Interviewer: The target is a VOC family protein from Bacteroidota, possibly just one domain of it.

Its sequence: MKSIEVIMIPVKDRQKAKEFYLKLGYHVVIEASDPHGEPWIQMGLPEGEATISLAGFHAVVCETDNIEKEAQEFSAKGIQVGKIDDTPWGRFAWIKDLDGNGVCLHQKNS

The starting 76-residue minibinder: GIEASVEEENGEEVLVFKKLEDGKVILETRIYINEKEDSIKAEMTRPPGVPVSDEKIEFLKYAAMLGLYFYLKQNQ

Co-folded model of the target and the binder:
Amino acid sequence: MKSIEVIMIPVKDRQKAKEFYLKLGYHVVIEASDPHGEPWIQMGLPEGEATISLAGFHAVVCETDNIEKEAQEFSAKGIQVGKIDDTPWGRFAWIKDLDGNGVCLHQKNS
Amino acid sequence: GIEASVEEENGEEVLVFKKLEDGKVILETRIYINEKEDSIKAEMTRPPGVPVSDEKIEFLKYAAMLGLYFYLKQNQ
């Protein structure tokens, strides 16, 4: 793992949380409407690389240069690594820690 | 697993996320990106009569949100 790209922060009310983080100096990176749920909100800082996602559970999304190699190494240590999903914006695999928090491996497209 | 793709509908880019179990689509999320209106809308559908847990529904939503973020970032 090289870096943290996204931190999912569990919040009770996404609009109230958005206003709180705006006061801290965050700006909205993505806001998407969902007619059957709360809006999807991701926020960042002007000079930071990592962003936060206002979500229902806690997770970290981490960049890797070689998702297959790391998945194999973690599995050899007894860590259960989810299936690698190939998408047009990279490859993803999910891990749950001992408390059920998420760790996501993300490999960018070459 | 999740299958993801980029489609176009009526001049809008659409990100499509499908959750598969046993080779069957059990959930689909579509994200419509309208650059002219500066709007992004999400829609989720499920096959009639297929029970899907709230956990699976929420997971696909977060996977789609991540996909949206990284899609937009790589196209800057």
């Amino acid at each position: 793992m090289k870096s943290i790209e996204v931190i999912m922060i569990p919040v009770k009310d996404r609009q109230k949380a958005k206003e709180f983080y705006l006061k801290l100096g965050y700006h909205v990176v993505i806001e998407a409407s969902d007619p059957h749920g709360e809006p999807w909100i991701q926020m960042g800082l002007p000079e930071g690389e990592a962003t936060i996602s206002l979500a229902g559970f806690h997770a970290v999304v981490c960049e890797t240069d070689n998702i297959e190699k790391e998945a194999q190494e973690f599995s050899a240590k007894g860590i259960q690594v989810g299936k690698i999903d190939d998408t047009p914006w990279g490859r993803f695999a999910w891990i749950k820690d001992l408390d059920g928090n998420g760790v996501c491996l993300h490999q960018k497209n070459s | 697993g999740i299958e993801a793709s980029v489609e176009e509908e009526n001049g809008e880019e659409v990100l499509v996320f499908k959750k598969l179990e046993d080779g069957k689509v059990i959930l689909e999320t579509r994200i419509y990106i309208n650059e002219k209106e500066d709007s992004i809308k999400a829609e989720m559908t499920r096959p009639p009569g297929v029970p899907v847990s709230d956990e699976k529904i929420e997971f696909l939503k977060y996977a789609a949100m991540l996909g949206l973020y990284f899609y937009l970032k790589q196209n800057q």

What is the site like?

Designer: It is mostly strands and loops. The binder's helix lies across the target's V6, M8, W40, F92 and W94, while its strands meet target S33 and W89. Every structure and binding outcome here is computed, not measured.

Interviewer: The first round edits the binder with I2->L, A42->V and A63->M. What happens?

Designer: Predicted binding is stronger, so this becomes the current lead. On the helix, M63 reaches target F92 and W94, which alanine missed; methionine suits such aromatic surfaces. Among the strands, V42 keeps its contacts with target S33 and W40, and L2 trades a backbone hydrogen bond to target D85 for packing. No edit can take sole credit.

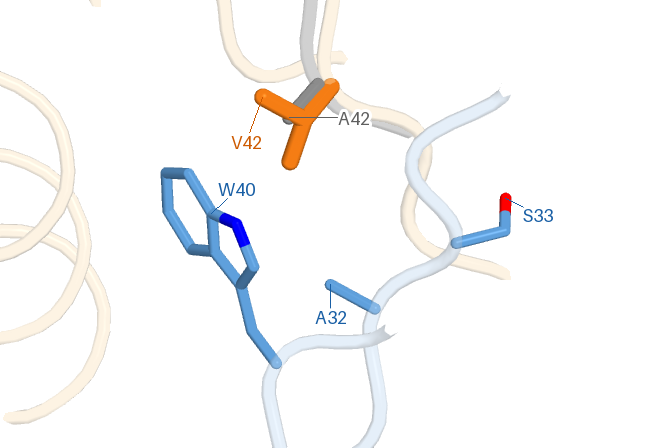
A42->V beside target A32, S33 and W40, with the old side chain gray, the new orange and target residues blue. Each close-up shows one of several predicted models, with close polar atoms joined by dashes; a bond that most other predictions lack is treated as absent in the text.

Interviewer: And T29->V, K56->E and Y62->V?

Designer: These are predicted to improve binding, and all carry forward. Helix position 62 gives up hydrogen bonds to target R14 and G56, but valine still meets target M8 and F57 and adds W94. A compact hydrophobe may fit better there. Binder V29 only grazes target W40, and position 56 makes no steady contact either way.

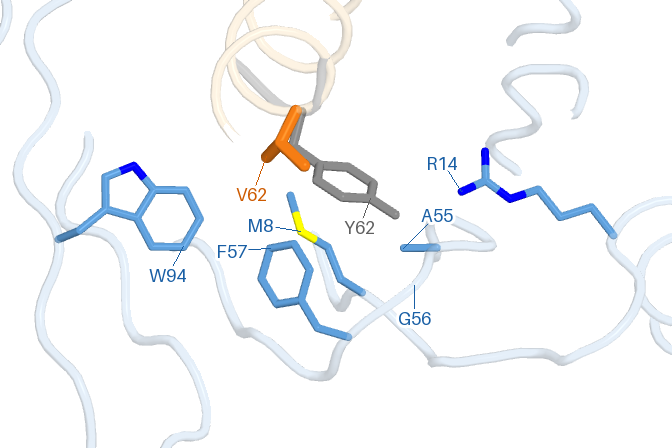
Y62->V among target M8, R14, G56, F57 and W94.

Interviewer: What about L2->K, A4->F and F17->Y?

Designer: Predicted binding is about the same, so the current lead stays. On the strands, K2 forms a salt bridge with target D85, F4 extends its packing to that residue, and Y17 still rests against target W89. Extra contacts need not bring a gain.

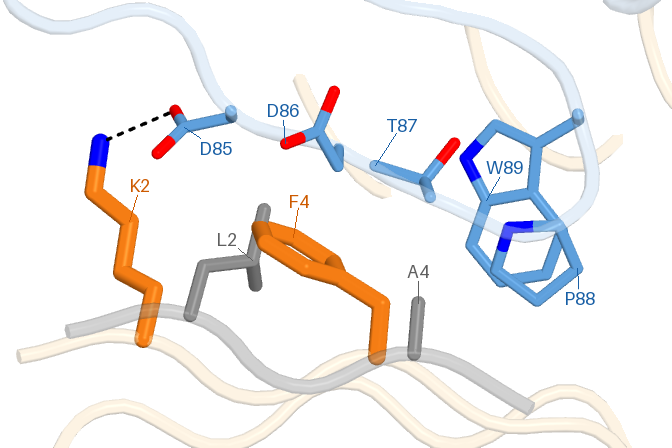
A4->F and L2->K near target D85, T87 and W89.

Interviewer: How do A64->P, L66->F and Q74->E fare?

Designer: The design is less likely to bind, by the model. P64 still touches target W40, but proline tends to disrupt helices. F66 keeps most of leucine's hydrophobic partners while losing target V6. Position 74 stays peripheral.

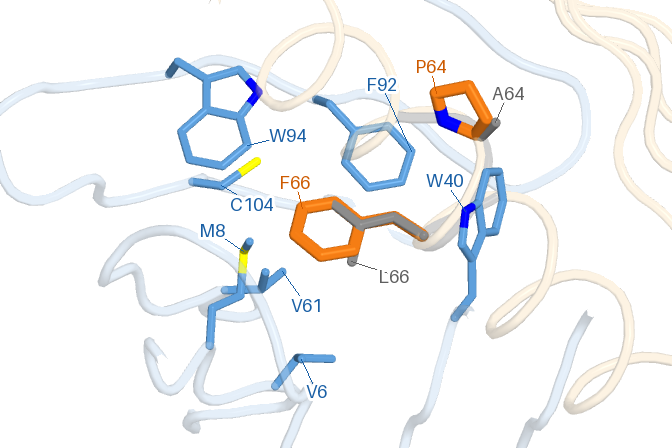
L66->F and A64->P with target V6, M8, W40, F92 and W94.

Interviewer: Then A4->G, F59->M and A64->F?

Designer: Predicted binding is weaker. Glycine loses alanine's packing against target T87 and W89, and F64 no longer meets target W40, perhaps being too bulky. M59 keeps target W94 and adds F57. The current lead stands.

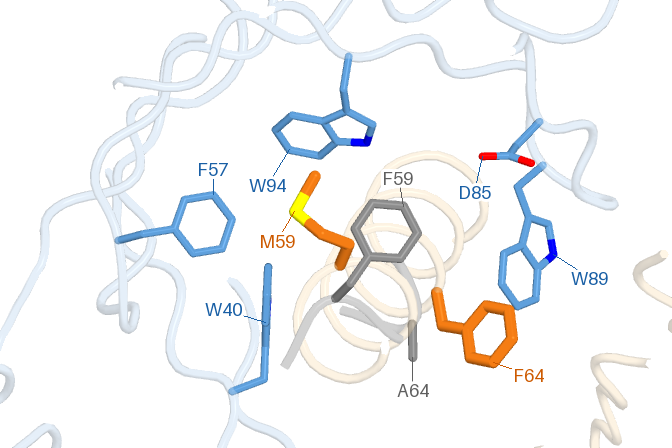
F59->M and A64->F with target W40, F57, W89 and W94.

Interviewer: What comes of L2->F, S5->T and V42->Y?

Designer: They leave predicted binding essentially unchanged and are not kept. Y42 adds hydrogen bonds to target D34, W40 and the E38 backbone, but binder K61 loses its salt bridge to D34, a possible trade-off. Positions 2 and 5 keep similar contacts.

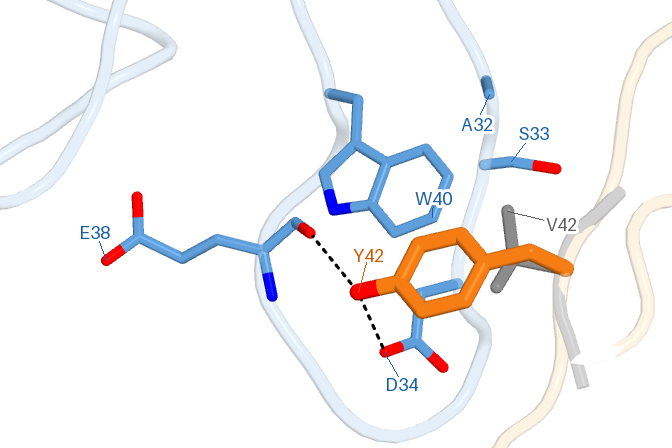
V42->Y beside target S33, D34, E38 and W40.

Interviewer: And G67->Y, F70->T and Q74->W, all on the helix?

Designer: Predicted binding is much weaker. F70 covered target E5, V61, F92 and H106, whereas small, polar threonine hardly reaches the surface, a plausible cause. Y67 gains packing on target T87, W89 and F92, and W74 finds no steady partner.

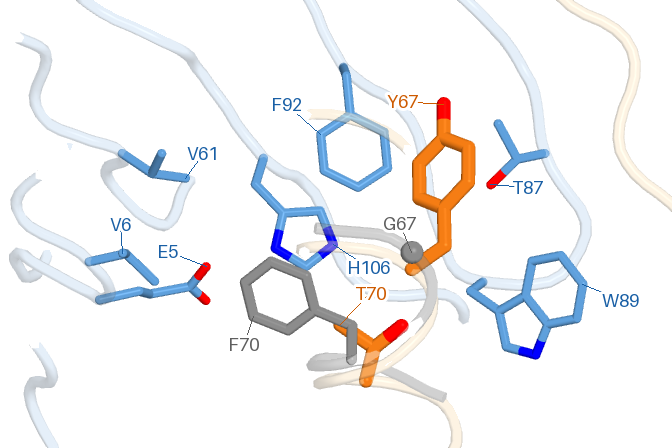
F70->T and G67->Y near target E5, V61, W89, F92 and H106.

Interviewer: What do V6->Y, L66->K and L68->I do?

Designer: They are predicted to impair binding greatly, and the binder shifts position. L66 sat among target V6, M8, V61, F92 and W94; lysine instead pairs with target E5. That greasy patch probably disfavors a charge. Binder Y6 only brushes target W89, while I68 retains target I30.

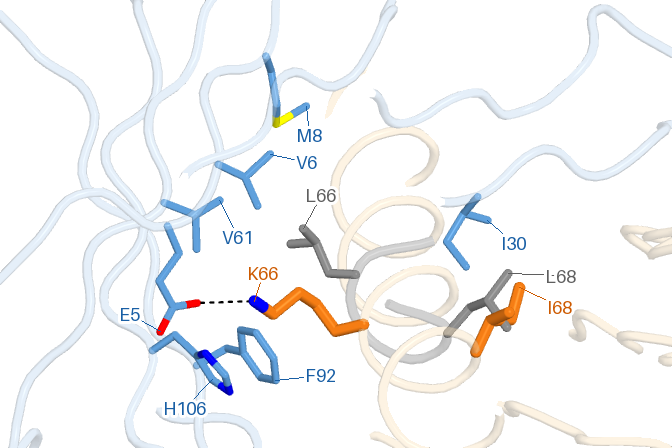
L66->K and L68->I with target E5, V6, M8, I30 and F92.

Interviewer: How about E58->Y, M63->F and F70->I?

Designer: By the model, this variant is less likely to bind. I70 loses target E5 and V61, though it gains W89, and F63 exchanges target W94 for T87. Both remain hydrophobic, so shape may matter. Y58 adds hydrogen bonds to the backbone of target G56 and F57 without rescuing the set.

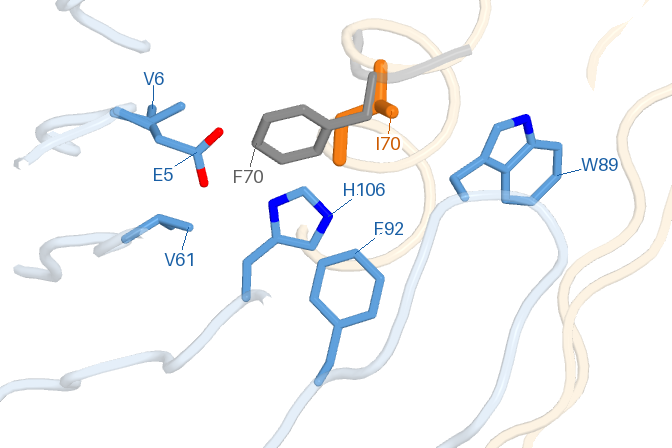
F70->I near target E5, V61, W89, F92 and H106.

Interviewer: And L66->T, L68->M and Q74->M?

Designer: Predicted binding weakens. Threonine barely reaches the patch that L66 filled, again suggesting a need for hydrophobic bulk. That may outweigh M68 adding target A32 and M74 settling against target W89.

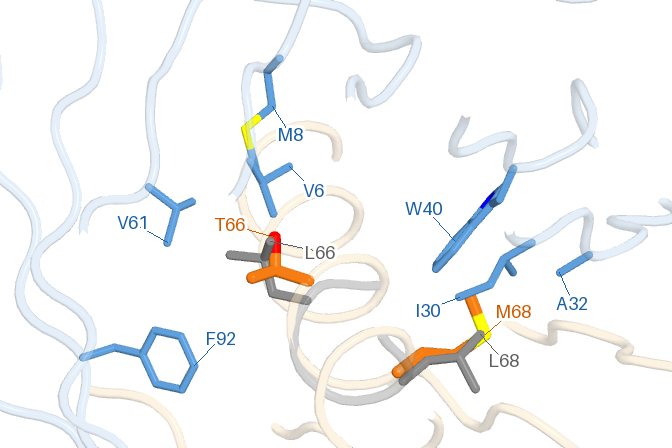
L66->T and L68->M with target M8, I30, A32, V61 and F92.

Interviewer: What follows from V42->H, G67->M and Y69->L?

Designer: Together they are predicted to impair binding. On the helix, Y69 spanned target V6, V29, I30, Q42 and T51; leucine keeps only I30 and Q42, which may be the cost. H42 gains hydrogen bonds to target A32 and W40, and M67 packs against target T87 and W89.

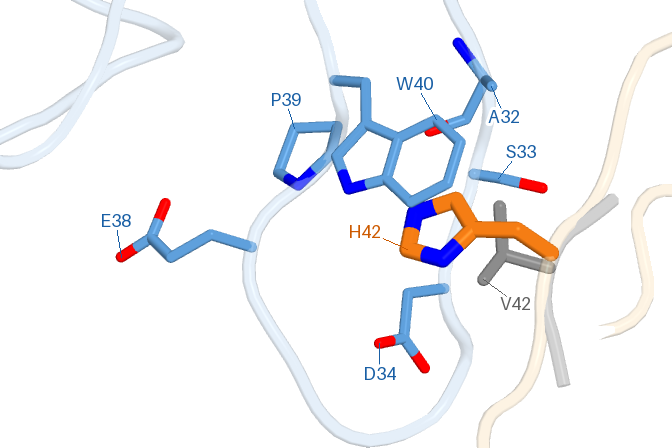
V42->H beside target A32, S33, D34 and W40.

Interviewer: Now I31->R, K41->R and E58->T?

Designer: This design is far less likely to bind, by the model. Strand residue 31 loses target W40, as does binder V42, and T58 loses target F57. R41, like lysine, just skims target S33. Replacing a hydrophobe with a charge at 31 may disturb local packing.

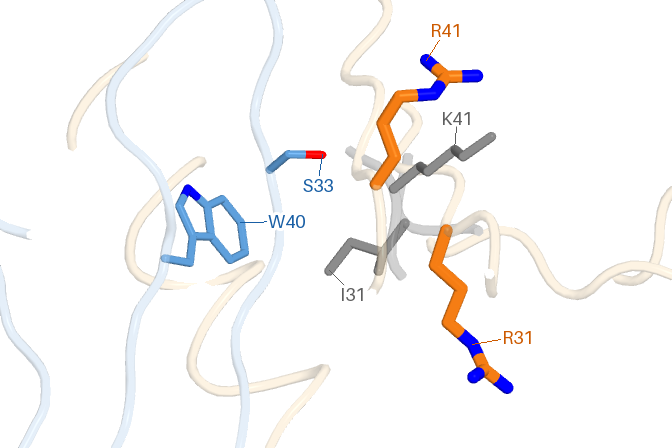
I31->R and K41->R near target S33 and W40.

Interviewer: What of A4->H, F17->P and M63->W?

Designer: Predicted binding is weaker than the current lead's. P17 loses target W89, and proline suits strands poorly. W63, like phenylalanine earlier, meets target T87 and F92 but misses W94. H4 gains a hydrogen bond to target W89 while losing T87.

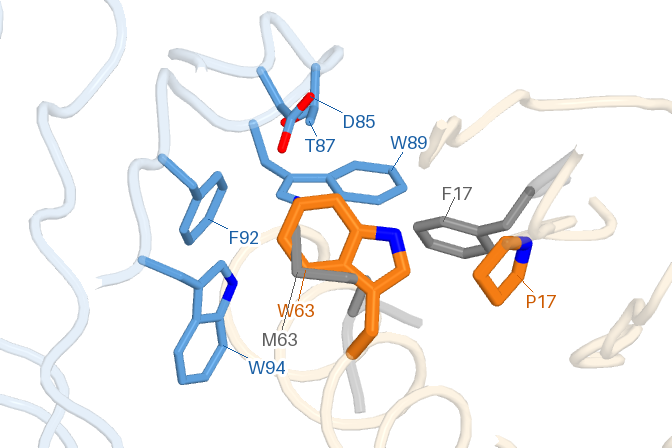
M63->W and F17->P with target T87, W89, F92 and W94.

Interviewer: And L2->F, L66->I and F70->Y?

Designer: There is little change in predicted binding, so the current lead holds. I66 retains most of leucine's partners, and F2 still meets target D85. Y70 keeps a ring against target V61, F92 and H106 and hydrogen-bonds to target E63. Preserving side-chain character seems tolerated.

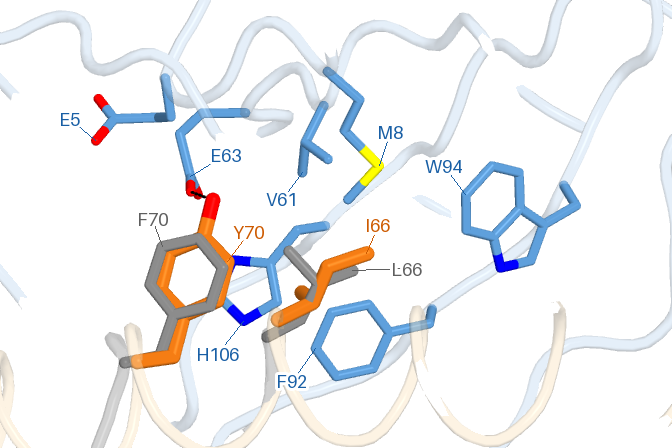
F70->Y and L66->I with target M8, V61, E63, F92 and H106.

Interviewer: How do E58->A, F59->L and A64->E turn out?

Designer: Predicted binding is much weaker, and the model cannot place the binder reliably. The original residues packed against target F57, W94 and W40, respectively. A charge beside W40 could be unfavorable, but there are no dependable new contacts to explain the result.

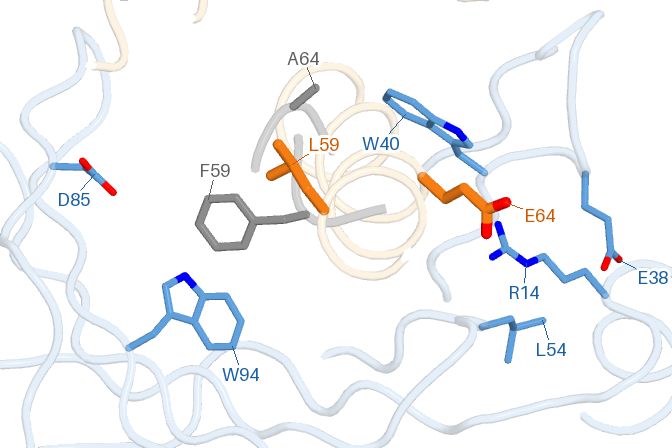
A64->E and F59->L, laid onto the earlier design's pose, with target R14, E38, W40 and W94.

Interviewer: What about F17->V, V52->I and K61->V?

Designer: These are predicted to improve binding greatly, giving a new current lead. Helix position 61 trades its salt bridge to target D34 and contact with W40 for packing against D34 and P35. Binder V29 and V42 also reach P35, suggesting a hydrophobic cradle for that loop, although binder I40 loses a backbone hydrogen bond to target S33. V17 keeps target W89, and I52, in a loop, has no steady contact.

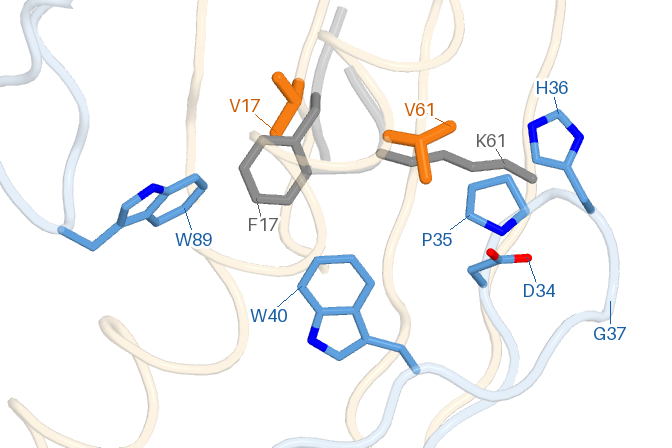
K61->V and F17->V with target D34, P35, W40 and W89.

Interviewer: Which design is best overall?

Designer: That one, which combines those edits with the first two rounds. It has a confidently modelled interface and much stronger predicted binding than the start.

Its sequence: GLEASVEEENGEEVLVVKKLEDGKVILEVRIYINEKEDSIKVEMTRPPGVPISDEEIEFLVVMAMLGLYFYLKQNQ

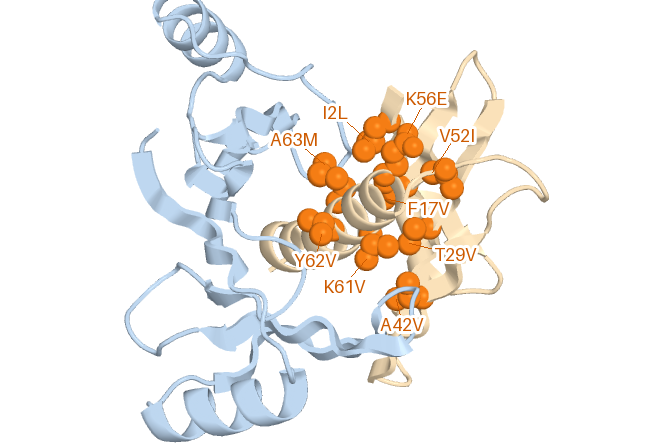
The final complex, with the target pale blue, the binder pale orange and side chains that differ from the start as orange spheres.

Interviewer: So what does this target want from a binder?

Designer: Since edits came in groups, the rules are inferences. The predictions favor a hydrophobic helix face: valine at 62 against target M8 and F57, methionine at 63 against target F92 and W94, leucine or isoleucine at 66, tyrosine at 69, and phenylalanine or tyrosine at 70. They also favor valines at binder positions 29, 42 and 61 around target P35, and nonpolar strand residues at 4, 15 and 17 against target W89.

They disfavor polar residues at 66, loss of the rings at 69 or 70, aromatics at 63, arginine at 31 and proline at 17. Every set replacing binder E58, A64 or G67 also has weaker predicted binding. Added hydrogen bonds and salt bridges seem to matter less than well-fitted hydrophobic packing.